Substitutions in a minibinder against fatty acid-binding protein homolog 7

The target is fatty acid-binding protein homolog 7 from Rhabditomorpha.

Target sequence: MASMNDFIGRWKLVQTENFDEYMKEIGVGLITRKAAAHLKPILEIRLDGETWNFDQFSTFKNTKLSFKLGEEFVENSPDDRTYNSLFTFENGKLTHRQNKIKENHKSSVLTTWLENGKLIQTYQSGDVICRREWERE

Starting binder sequence: PSPALRRRILRLQPRVAAFLRRVRRRQAEVAGSGDGEEKKRLAQLESVAKQILSILKSALQEEDEEDAEEKLEVAERLLEDLIEEAQ

Computed backbone of the complex, before any changes:
């Protein structure tokens, strides 16, 4: 069974499905969605003590996310959405729950696991599900 | 970046600046209107145009030629998308 330490490293996005529909569902504007289609992000995953760091790099925007497993925190997205968020890891899968704080925002659940050497993610909000796949850089 | 690539970056900057001025003129035209959706759309166009300018400034400071060219290409495609959306 995979350990979360197996996620550590640099990952290149190689496959994406339904990401535009997911972004639309959570309220990302059209121009930002079009910008995302041109990007080839790198995800860097690091552990410092008990703090995990998920840093995403692209030409358009870099984002940084730090968390400890099992600890709720306030997460702010670059496009001004806010969440009460929680990361948990069980049975080889990392679950990132984004519970909306504002009435007009949408909650989301992101799941990450390893499959055949690839890092696989699903993003879900309501009935909309996105899948993204990453390979080691 | 090389002198040739630097010239390409510098040629794009005034096109983005001109686009941003067009957006700001339109914002002024609708400032007294009740068209909240158009105001939001114009704010989004303005925000992305500013980001394109930031990308181009970063490209001018980039020492690696390939990295600078990638930034320029992203900026060019983003500007094309902005112009299309503005119509």
């Amino acid at each position: 069974m995979a350990s979360m330490n197996d996620f550590i490293g640099r990952w290149k996005l190689v496959q994406t499905e339904n990401f535009d529909e997911y972004m639309k569902e959570i309220g990302v504007g059209l121009i930002t969605r079009k910008a995302a289609a041109h990007l080839k992000p790198i995800l860097e995953i690091r552990l410092d003590g008990e703090t995990w760091n998920f840093d995403q790099f692209s030409t358009f925007k870099n984002t940084k996310l730090s968390f400890k497993l099992g600890e709720e925190f306030v997460e702010n997205s670059p496009d001004d959405r806010t969440y009460n968020s929680l990361f948990t890891f069980e049975n080889g899968k990392l679950t990132h729950r984004q519970n909306k704080i504002k009435e007009n925002h949408k909650s989301s659940v992101l799941t990450t696991w390893l499959e055949n050497g690839k890092l696989i993610q699903t993003y879900q909000s309501g009935d909309v599900i996105c899948r993204r796949e990453w390979e080691r850089e | 970046p090389s002198p040739a690539l630097r010239r390409r970056i510098l040629r794009l900057q005034p096109r983005v600046a001109a686009f941003l001025r067009r957006v700001r003129r339109r914002q002024a035209e609708v400032a007294g209107s009740g068209d909240g959706e158009e105001k939001k759309r114009l704010a989004q166009l303005e925000s992305v145009a500013k980001q394109i300018l930031s990308i181009l400034k970063s490209a001018l400071q980039e020492e690696d030629e390939e990295d600078a060219e990638e930034k320029l290409e992203v900026a060019e495609r983003l500007l094309e998308d902005l112009i299309e959306e503005a119509q």

All structures and outcomes here come from computation, and none has been measured experimentally.

Round 1 makes a change to the binder's third helix: Lys71Gly/Leu78Thr. The predicted outcome for binding is a decline from the baseline, the best design so far, which here is the starting sequence. Lys71 rests on the target's Thr59, and Leu78 on its Ala35 and Phe60. The variant has no reliable placement on the target. Both substitutions remove hydrocarbon surface, a plausible cause, but their effects cannot be separated. Neither is kept.

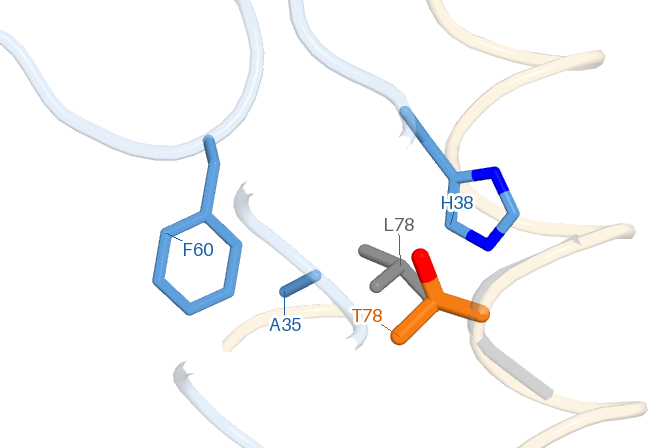
Leu78Thr near target Ala35, His38 and Phe60, with the variant laid onto the earlier pose; in close-ups the old side chain is gray, the new one orange and the target's residues blue. In every panel, a dashed line is a polar contact in that particular model; some don't hold up in repeat predictions, and the text doesn't count them.

After Gln44Asp/Leu78Ile in round 2, the binder is predicted to gain affinity over the baseline. Gln44, in the second helix, simply lies against the target's Ile31. Asp44 keeps that contact, reaches Gly29, and hydrogen-bonds to Thr32 and the backbone of Leu30, Ile31 and Thr32. A short carboxylate is well suited to accepting bonds from exposed amides near the start of a helix. Ile78 covers the target's Ala35 and Phe60 as leucine did. The new bonds are a tempting explanation, though either substitution could contribute. Both enter the baseline.

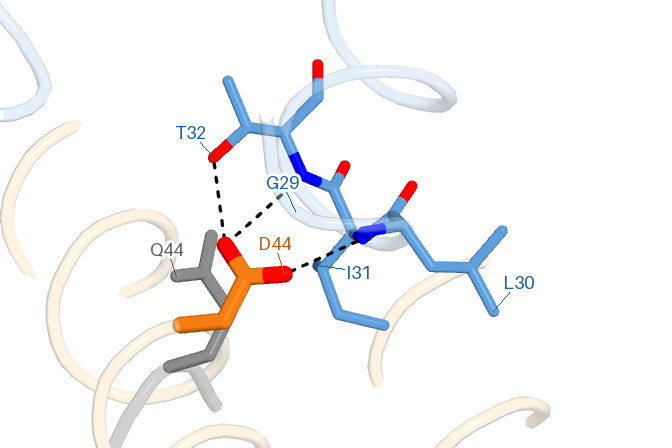
Gln44Asp beside target Gly29, Leu30, Ile31 and Thr32.

In round 3, Lys71Thr/Leu82Lys is expected to weaken binding severely. No dependable pose remains. The substitutions shorten the side chain that meets the target's Thr59 and put a charge at binder position 82, where leucine met the target's Ile31 in the starting design. Burying a charge against a hydrocarbon is usually costly, but either change could be responsible. The pair is dropped.

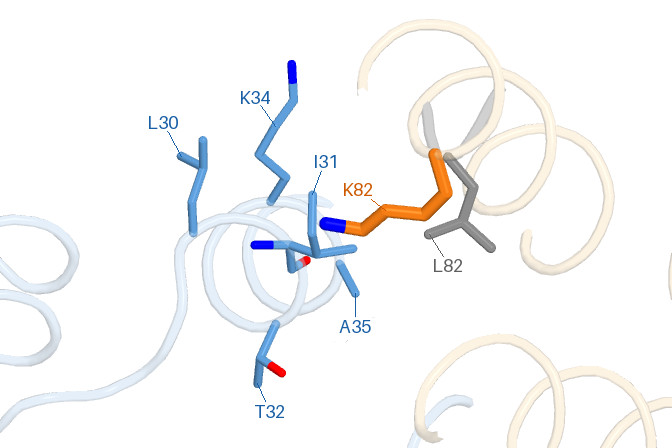
Leu82Lys near target Leu30, Ile31, Thr32, Lys34 and Ala35, with the variant laid onto the earlier pose.

For this binder, round 4's Gln51Leu/Ile55Asn is roughly neutral for predicted binding. In the second helix, Gln51 lies against the target's Phe60 and hydrogen-bonds to its backbone, while Leu51 offers only the packing. Ile55 contacts the target's Thr59 and Phe60, which Asn55 merely grazes. Either these contacts matter little or the greasier leucine offsets their loss. The baseline stands.

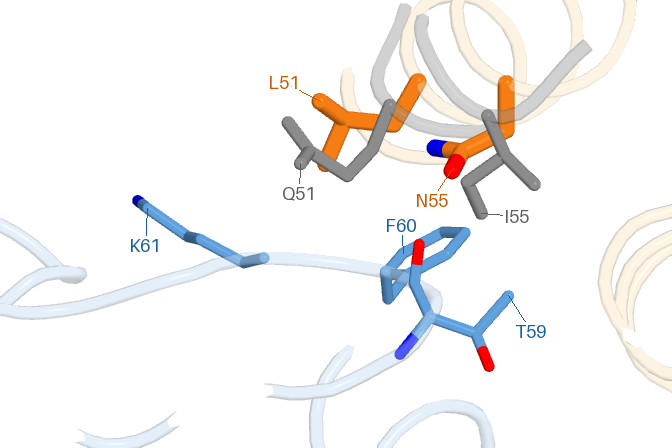
Gln51Leu/Ile55Asn beside target Thr59, Phe60 and Lys61.

Round 5 brings one change to the second helix: Val48Thr. The predicted outcome is a decline in binding. Valine sits against the target's Ile31 and Phe60, and threonine, nearly the same shape, touches both too. It does so with a hydroxyl in place of a methyl, however, which probably suits this nonpolar patch poorly. The binder's Asp44 also loses its contact with Gly29 and its bonds to the backbone of Leu30 and Ile31. Val48 stays.

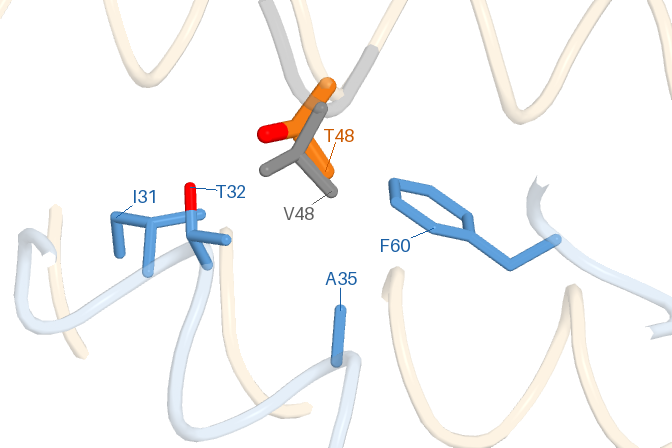
Val48Thr among target Ile31, Thr32, Ala35 and Phe60.

After Arg77Ile/Asp81Gln in round 6, the binder is predicted to lose affinity relative to the baseline. Both positions are in the third helix. Arg77 leans on the target's His38, while Asp81 hydrogen-bonds to that histidine and lies against Lys34. The variant cannot be placed with confidence. Losing a short acid between two basic target residues may be the cause, although Ile77 could share the blame. Neither is carried forward.

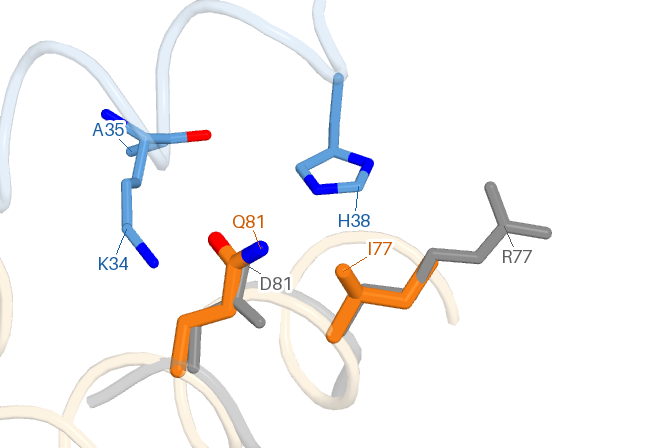
Arg77Ile/Asp81Gln near target Lys34, Ala35 and His38.

Round 7's Lys71Tyr/Ile78Leu is expected to weaken binding greatly. The model finds no trustworthy arrangement to replace the one with Lys71 on the target's Thr59 and Ile78 on its Ala35 and Phe60. Leucine at 78 made those same contacts in the starting design, so suspicion falls mainly on the bulky, uncharged Tyr71, without this pair proving it. The baseline is unchanged.

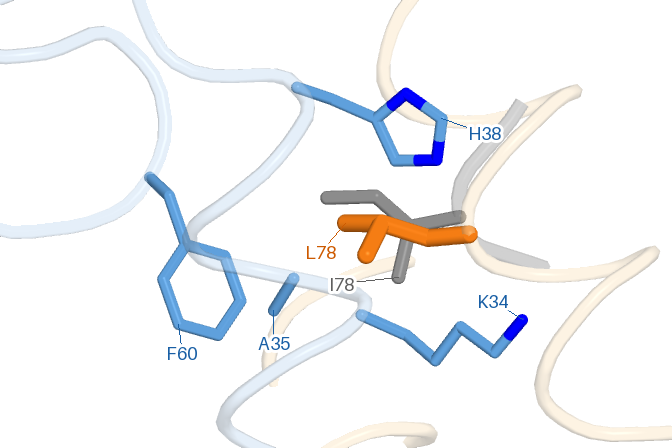
Ile78Leu near target Lys34, Ala35, His38 and Phe60.

For this binder, Lys71Met alone, in round 8, sharply hinders predicted binding. Methionine is about as long and flexible as lysine, yet the variant has no credible pose. This suggests that the charged amine matters, which also fits the rounds containing glycine, threonine and tyrosine here. Lysine's only evident contact is with the target's Thr59, and that does not explain so large a loss. Lys71 is retained.

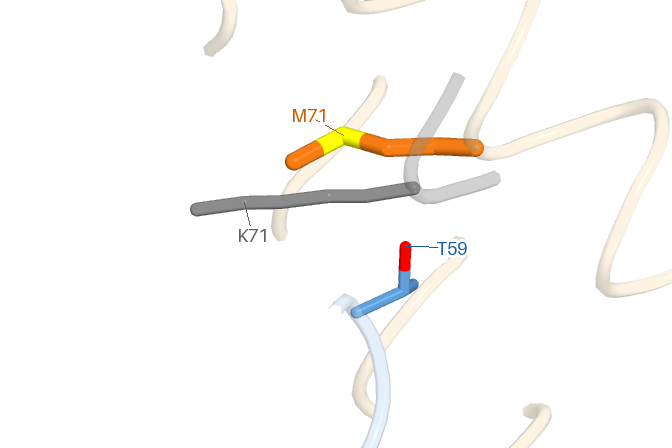
Lys71Met beside target Thr59.

Round 9 changes the third helix with Asp81Ser/Glu85Gln. The predicted outcome is weaker binding. Ser81 hardly reaches the target's Lys34 and lacks aspartate's hydrogen bond to His38. Gln85 still meets the target's Ile31 but cannot form glutamate's salt bridge with Lys34. Removing both acids from beside this lysine plausibly accounts for the loss, though the share of each is unknown. Both are discarded.

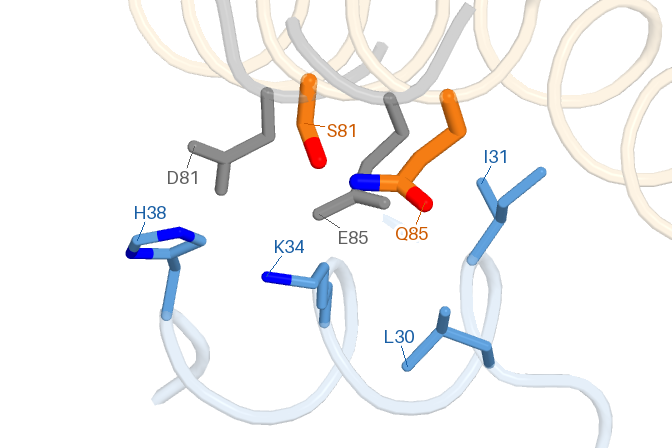
Asp81Ser/Glu85Gln near target Leu30, Ile31, Lys34 and His38.

After Ile78Gly/Glu85Tyr in round 10, the binder is predicted to show a large loss of affinity. No convincing pose survives. Glycine removes the side chain covering the target's Ala35 and Phe60 and may loosen the binder's helix. Tyrosine puts a large ring where glutamate met the target's Ile31 and paired with Lys34. Either could disrupt the fit, and the baseline holds.

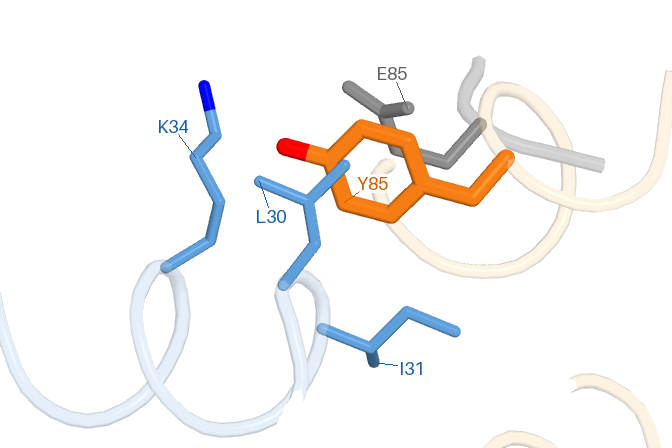
Glu85Tyr near target Leu30, Ile31 and Lys34.

In round 11, Asp44Met is expected to weaken binding. Aspartate hydrogen-bonds along the target's Leu30 to Thr32 stretch, whereas the methionine variant has no well-defined placement. A long nonpolar side chain is probably a poor neighbor for those exposed backbone groups, even with the target's Ile31 close by. Asp44 remains.

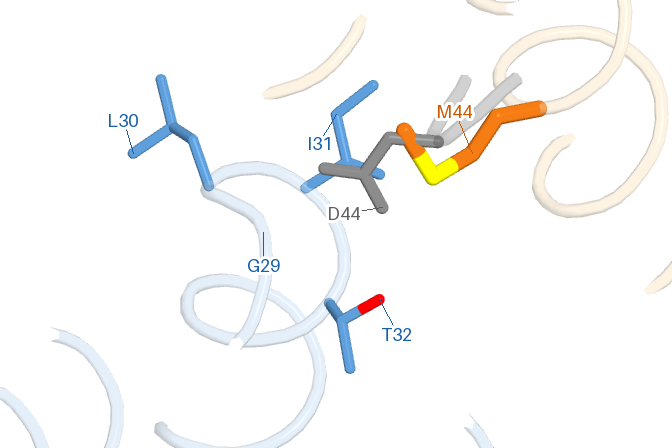
Asp44Met near target Gly29, Leu30, Ile31 and Thr32.

For this binder, round 12's Lys40Arg is about neutral for predicted binding. The binder's Lys40, in the second helix, only brushes the target's Gly27, and arginine makes no persistent contact. Exchanging one positive side chain for another at the rim would be expected to matter little. Lysine is kept.

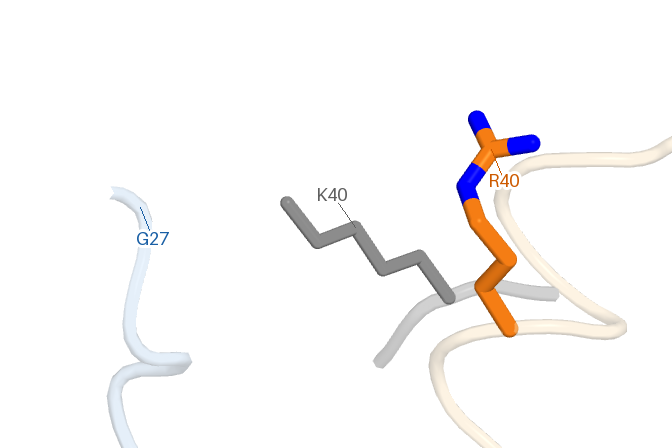
Lys40Arg near target Gly27.

Round 13 makes a change near the binder's C-terminus: Glu85Val. The predicted outcome for binding is an improvement. Glutamate touches the target's Ile31 and forms a salt bridge with Lys34, while valine settles against Leu30 and Lys34. A compact nonpolar group beside leucine and the hydrocarbon stem of lysine appears to be worth more than the exposed ion pair. The binder's Asp44 loses its Gly29 contact and its bonds to the Leu30 and Ile31 backbone, as in round 5, so that loss need not be harmful in itself. Val85 joins the baseline.

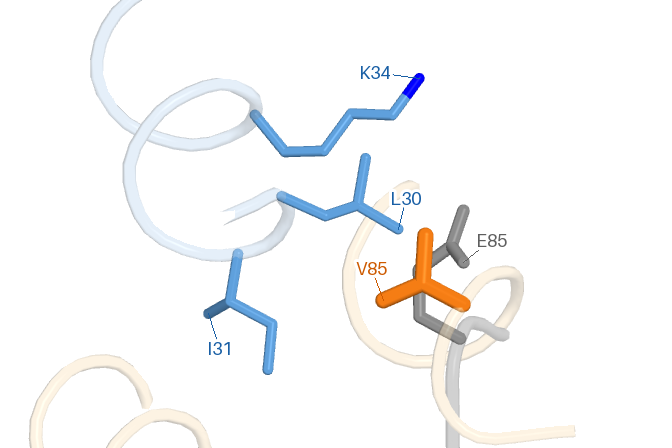
Glu85Val beside target Leu30, Ile31 and Lys34.

After Gln51Ile/Ile55Ser in round 14, the binder is predicted to be about level with the baseline in affinity. Ile51 contacts the target's Phe60 as glutamine does. Ser55 gives up isoleucine's contact with Phe60 and only skims Thr59. As in round 4, a nonpolar residue at 51 and a small polar one at 55 make little net difference, suggesting a tolerant edge of the interface. Neither is adopted.

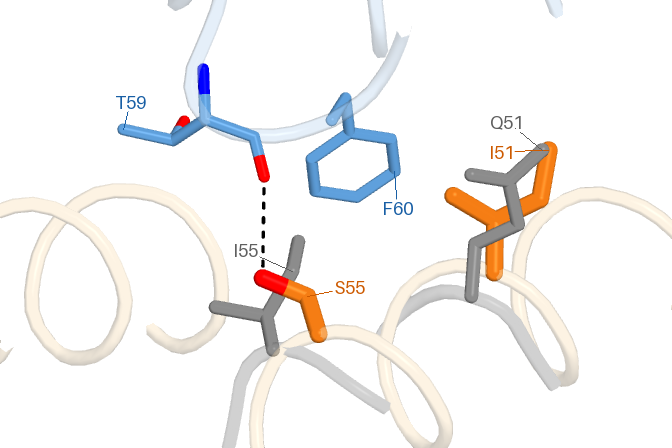
Gln51Ile/Ile55Ser beside target Thr59 and Phe60.

Round 15's Leu45Ala/Arg77Gly is expected to improve binding. In the second helix, Ala45 retains only a trace of leucine's contact with the target's Ile31, but the binder's Arg41 and Leu82 now close on that residue. In the third, Gly77 replaces arginine's packing against the target's His38 with a hydrogen bond from the binder's backbone. Removing bulk may let the helices seat more snugly, though neither substitution is tested alone. Both are carried forward.

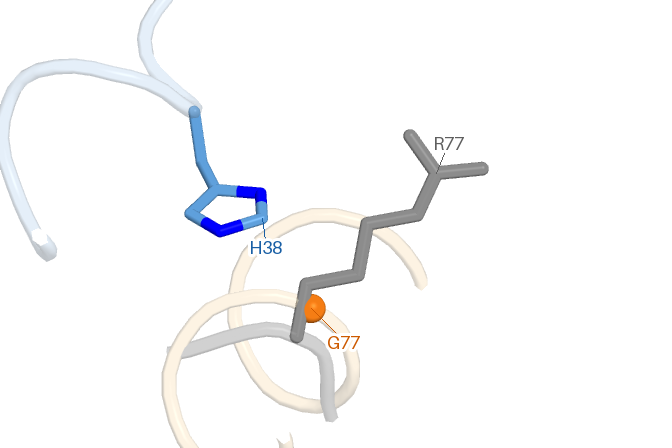
Arg77Gly beside target His38.

For this binder, Lys57Ala/Ala86Leu in round 16 helps predicted binding. Position 57, in the second helix, has no lasting target contact as either residue. Ala86, at the end of the third helix, has none either, but leucine reaches the target's Ile31 and extends the nonpolar cover around it. That is the likelier source of the gain, although an indirect effect of Ala57 is possible. A hydrogen bond from the binder's Gln51 to the target's Phe60 backbone is lost along the way. The baseline takes both substitutions.

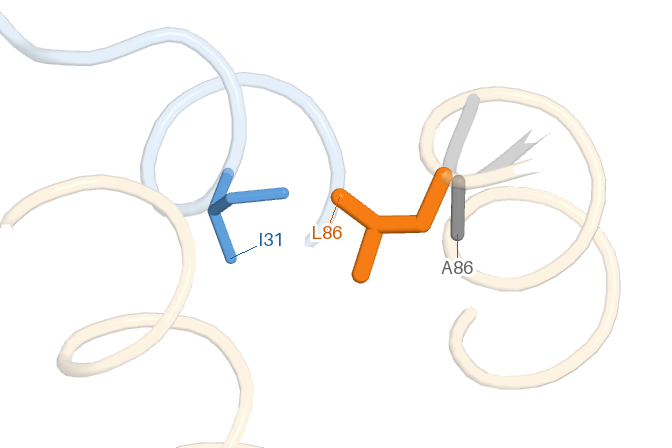
Ala86Leu beside target Ile31.

Round 17 makes a change in the second helix: Asp44Thr. The predicted outcome is essentially no change in binding. By now Asp44 only lies against the target's Ile31, and threonine does the same. The binder's Val85 gains contact with Ile31 while its Arg41 loses it. In this setting the negative charge seems dispensable, and a short polar side chain appears to suffice. The baseline keeps Asp44.

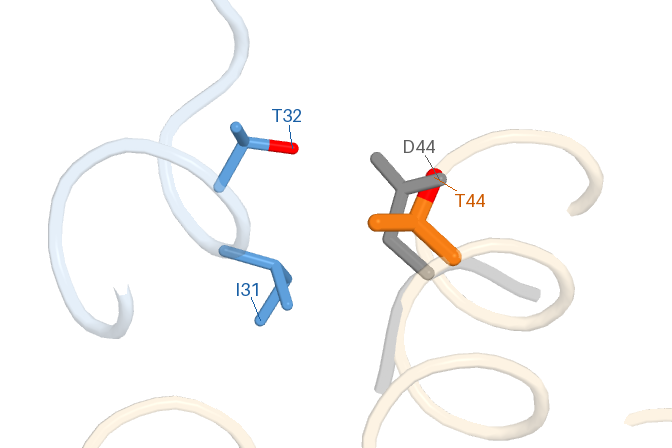
Asp44Thr near target Ile31 and Thr32.

After Ile55Ala in round 18, the binder is predicted to roughly match the baseline's affinity. Alanine still touches the target's Phe60 but no longer Thr59. Elsewhere, the binder's Val74 picks up the target's His38 and its Val48 loses Phe60. With the asparagine and serine variants, this suggests that bulk at 55 contributes little. Ile55 stays.

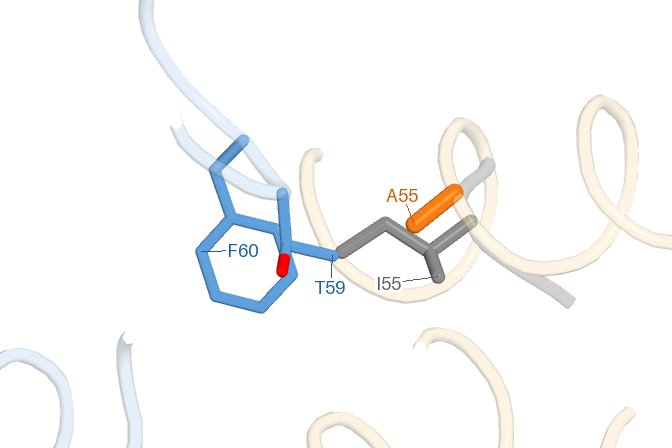
Ile55Ala beside target Thr59 and Phe60.

The best design is the one from round 16, carrying Gln44Asp/Leu45Ala/Lys57Ala/Arg77Gly/Leu78Ile/Glu85Val/Ala86Leu. It is predicted to bind far better than the starting design, with a confidently modelled interface.

Final binder sequence: PSPALRRRILRLQPRVAAFLRRVRRRQAEVAGSGDGEEKKRLADAESVAKQILSILASALQEEDEEDAEEKLEVAEGILEDLIEVLQ

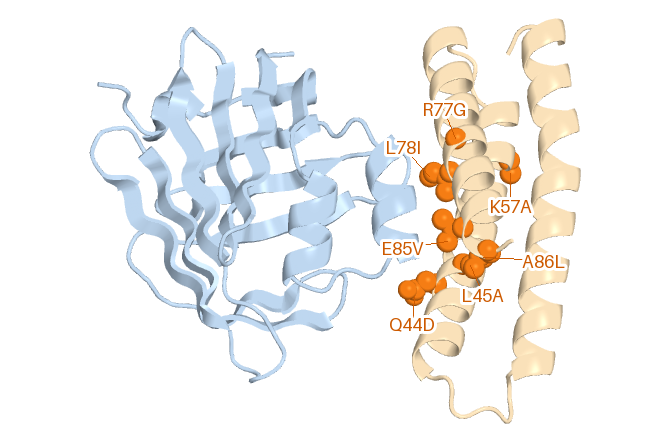
The whole final complex, with the target pale blue, the binder pale orange and the side chains that differ from the start as orange spheres.

The predictions favor a binder that covers the target's Leu30, Ile31, Ala35 and Phe60 with closely fitting aliphatic side chains. Binder Val48 and Ile78 span the middle of this patch, Leu82 and Leu86 join Arg41 and Asp44 around Ile31, and Val85 meets Leu30 and Lys34. Val48 and Val85 have the most direct support, from single substitutions.

Around that patch, the predictions favor keeping binder Lys71, which sits with Val74 against the target's Thr59, and a short polar residue, aspartate or threonine, at 44. Binder Asp81 suits the target's Lys34 and His38, and small residues do well at 45 and 77, though this evidence comes from paired changes. Binder positions 51 and 55 appear tolerant, and 40 accepts lysine or arginine.

The predictions argue against replacing Lys71, placing a hydroxyl at 48 or using methionine at 44. Less certainly, they disfavor glycine or threonine at 78, a charge at 82, a large ring at 85 and removal of the acid at 81. Hydrogen bonds and salt bridges at the rim need not all be preserved, since predicted binding improves in rounds that give some up while gaining nonpolar contact.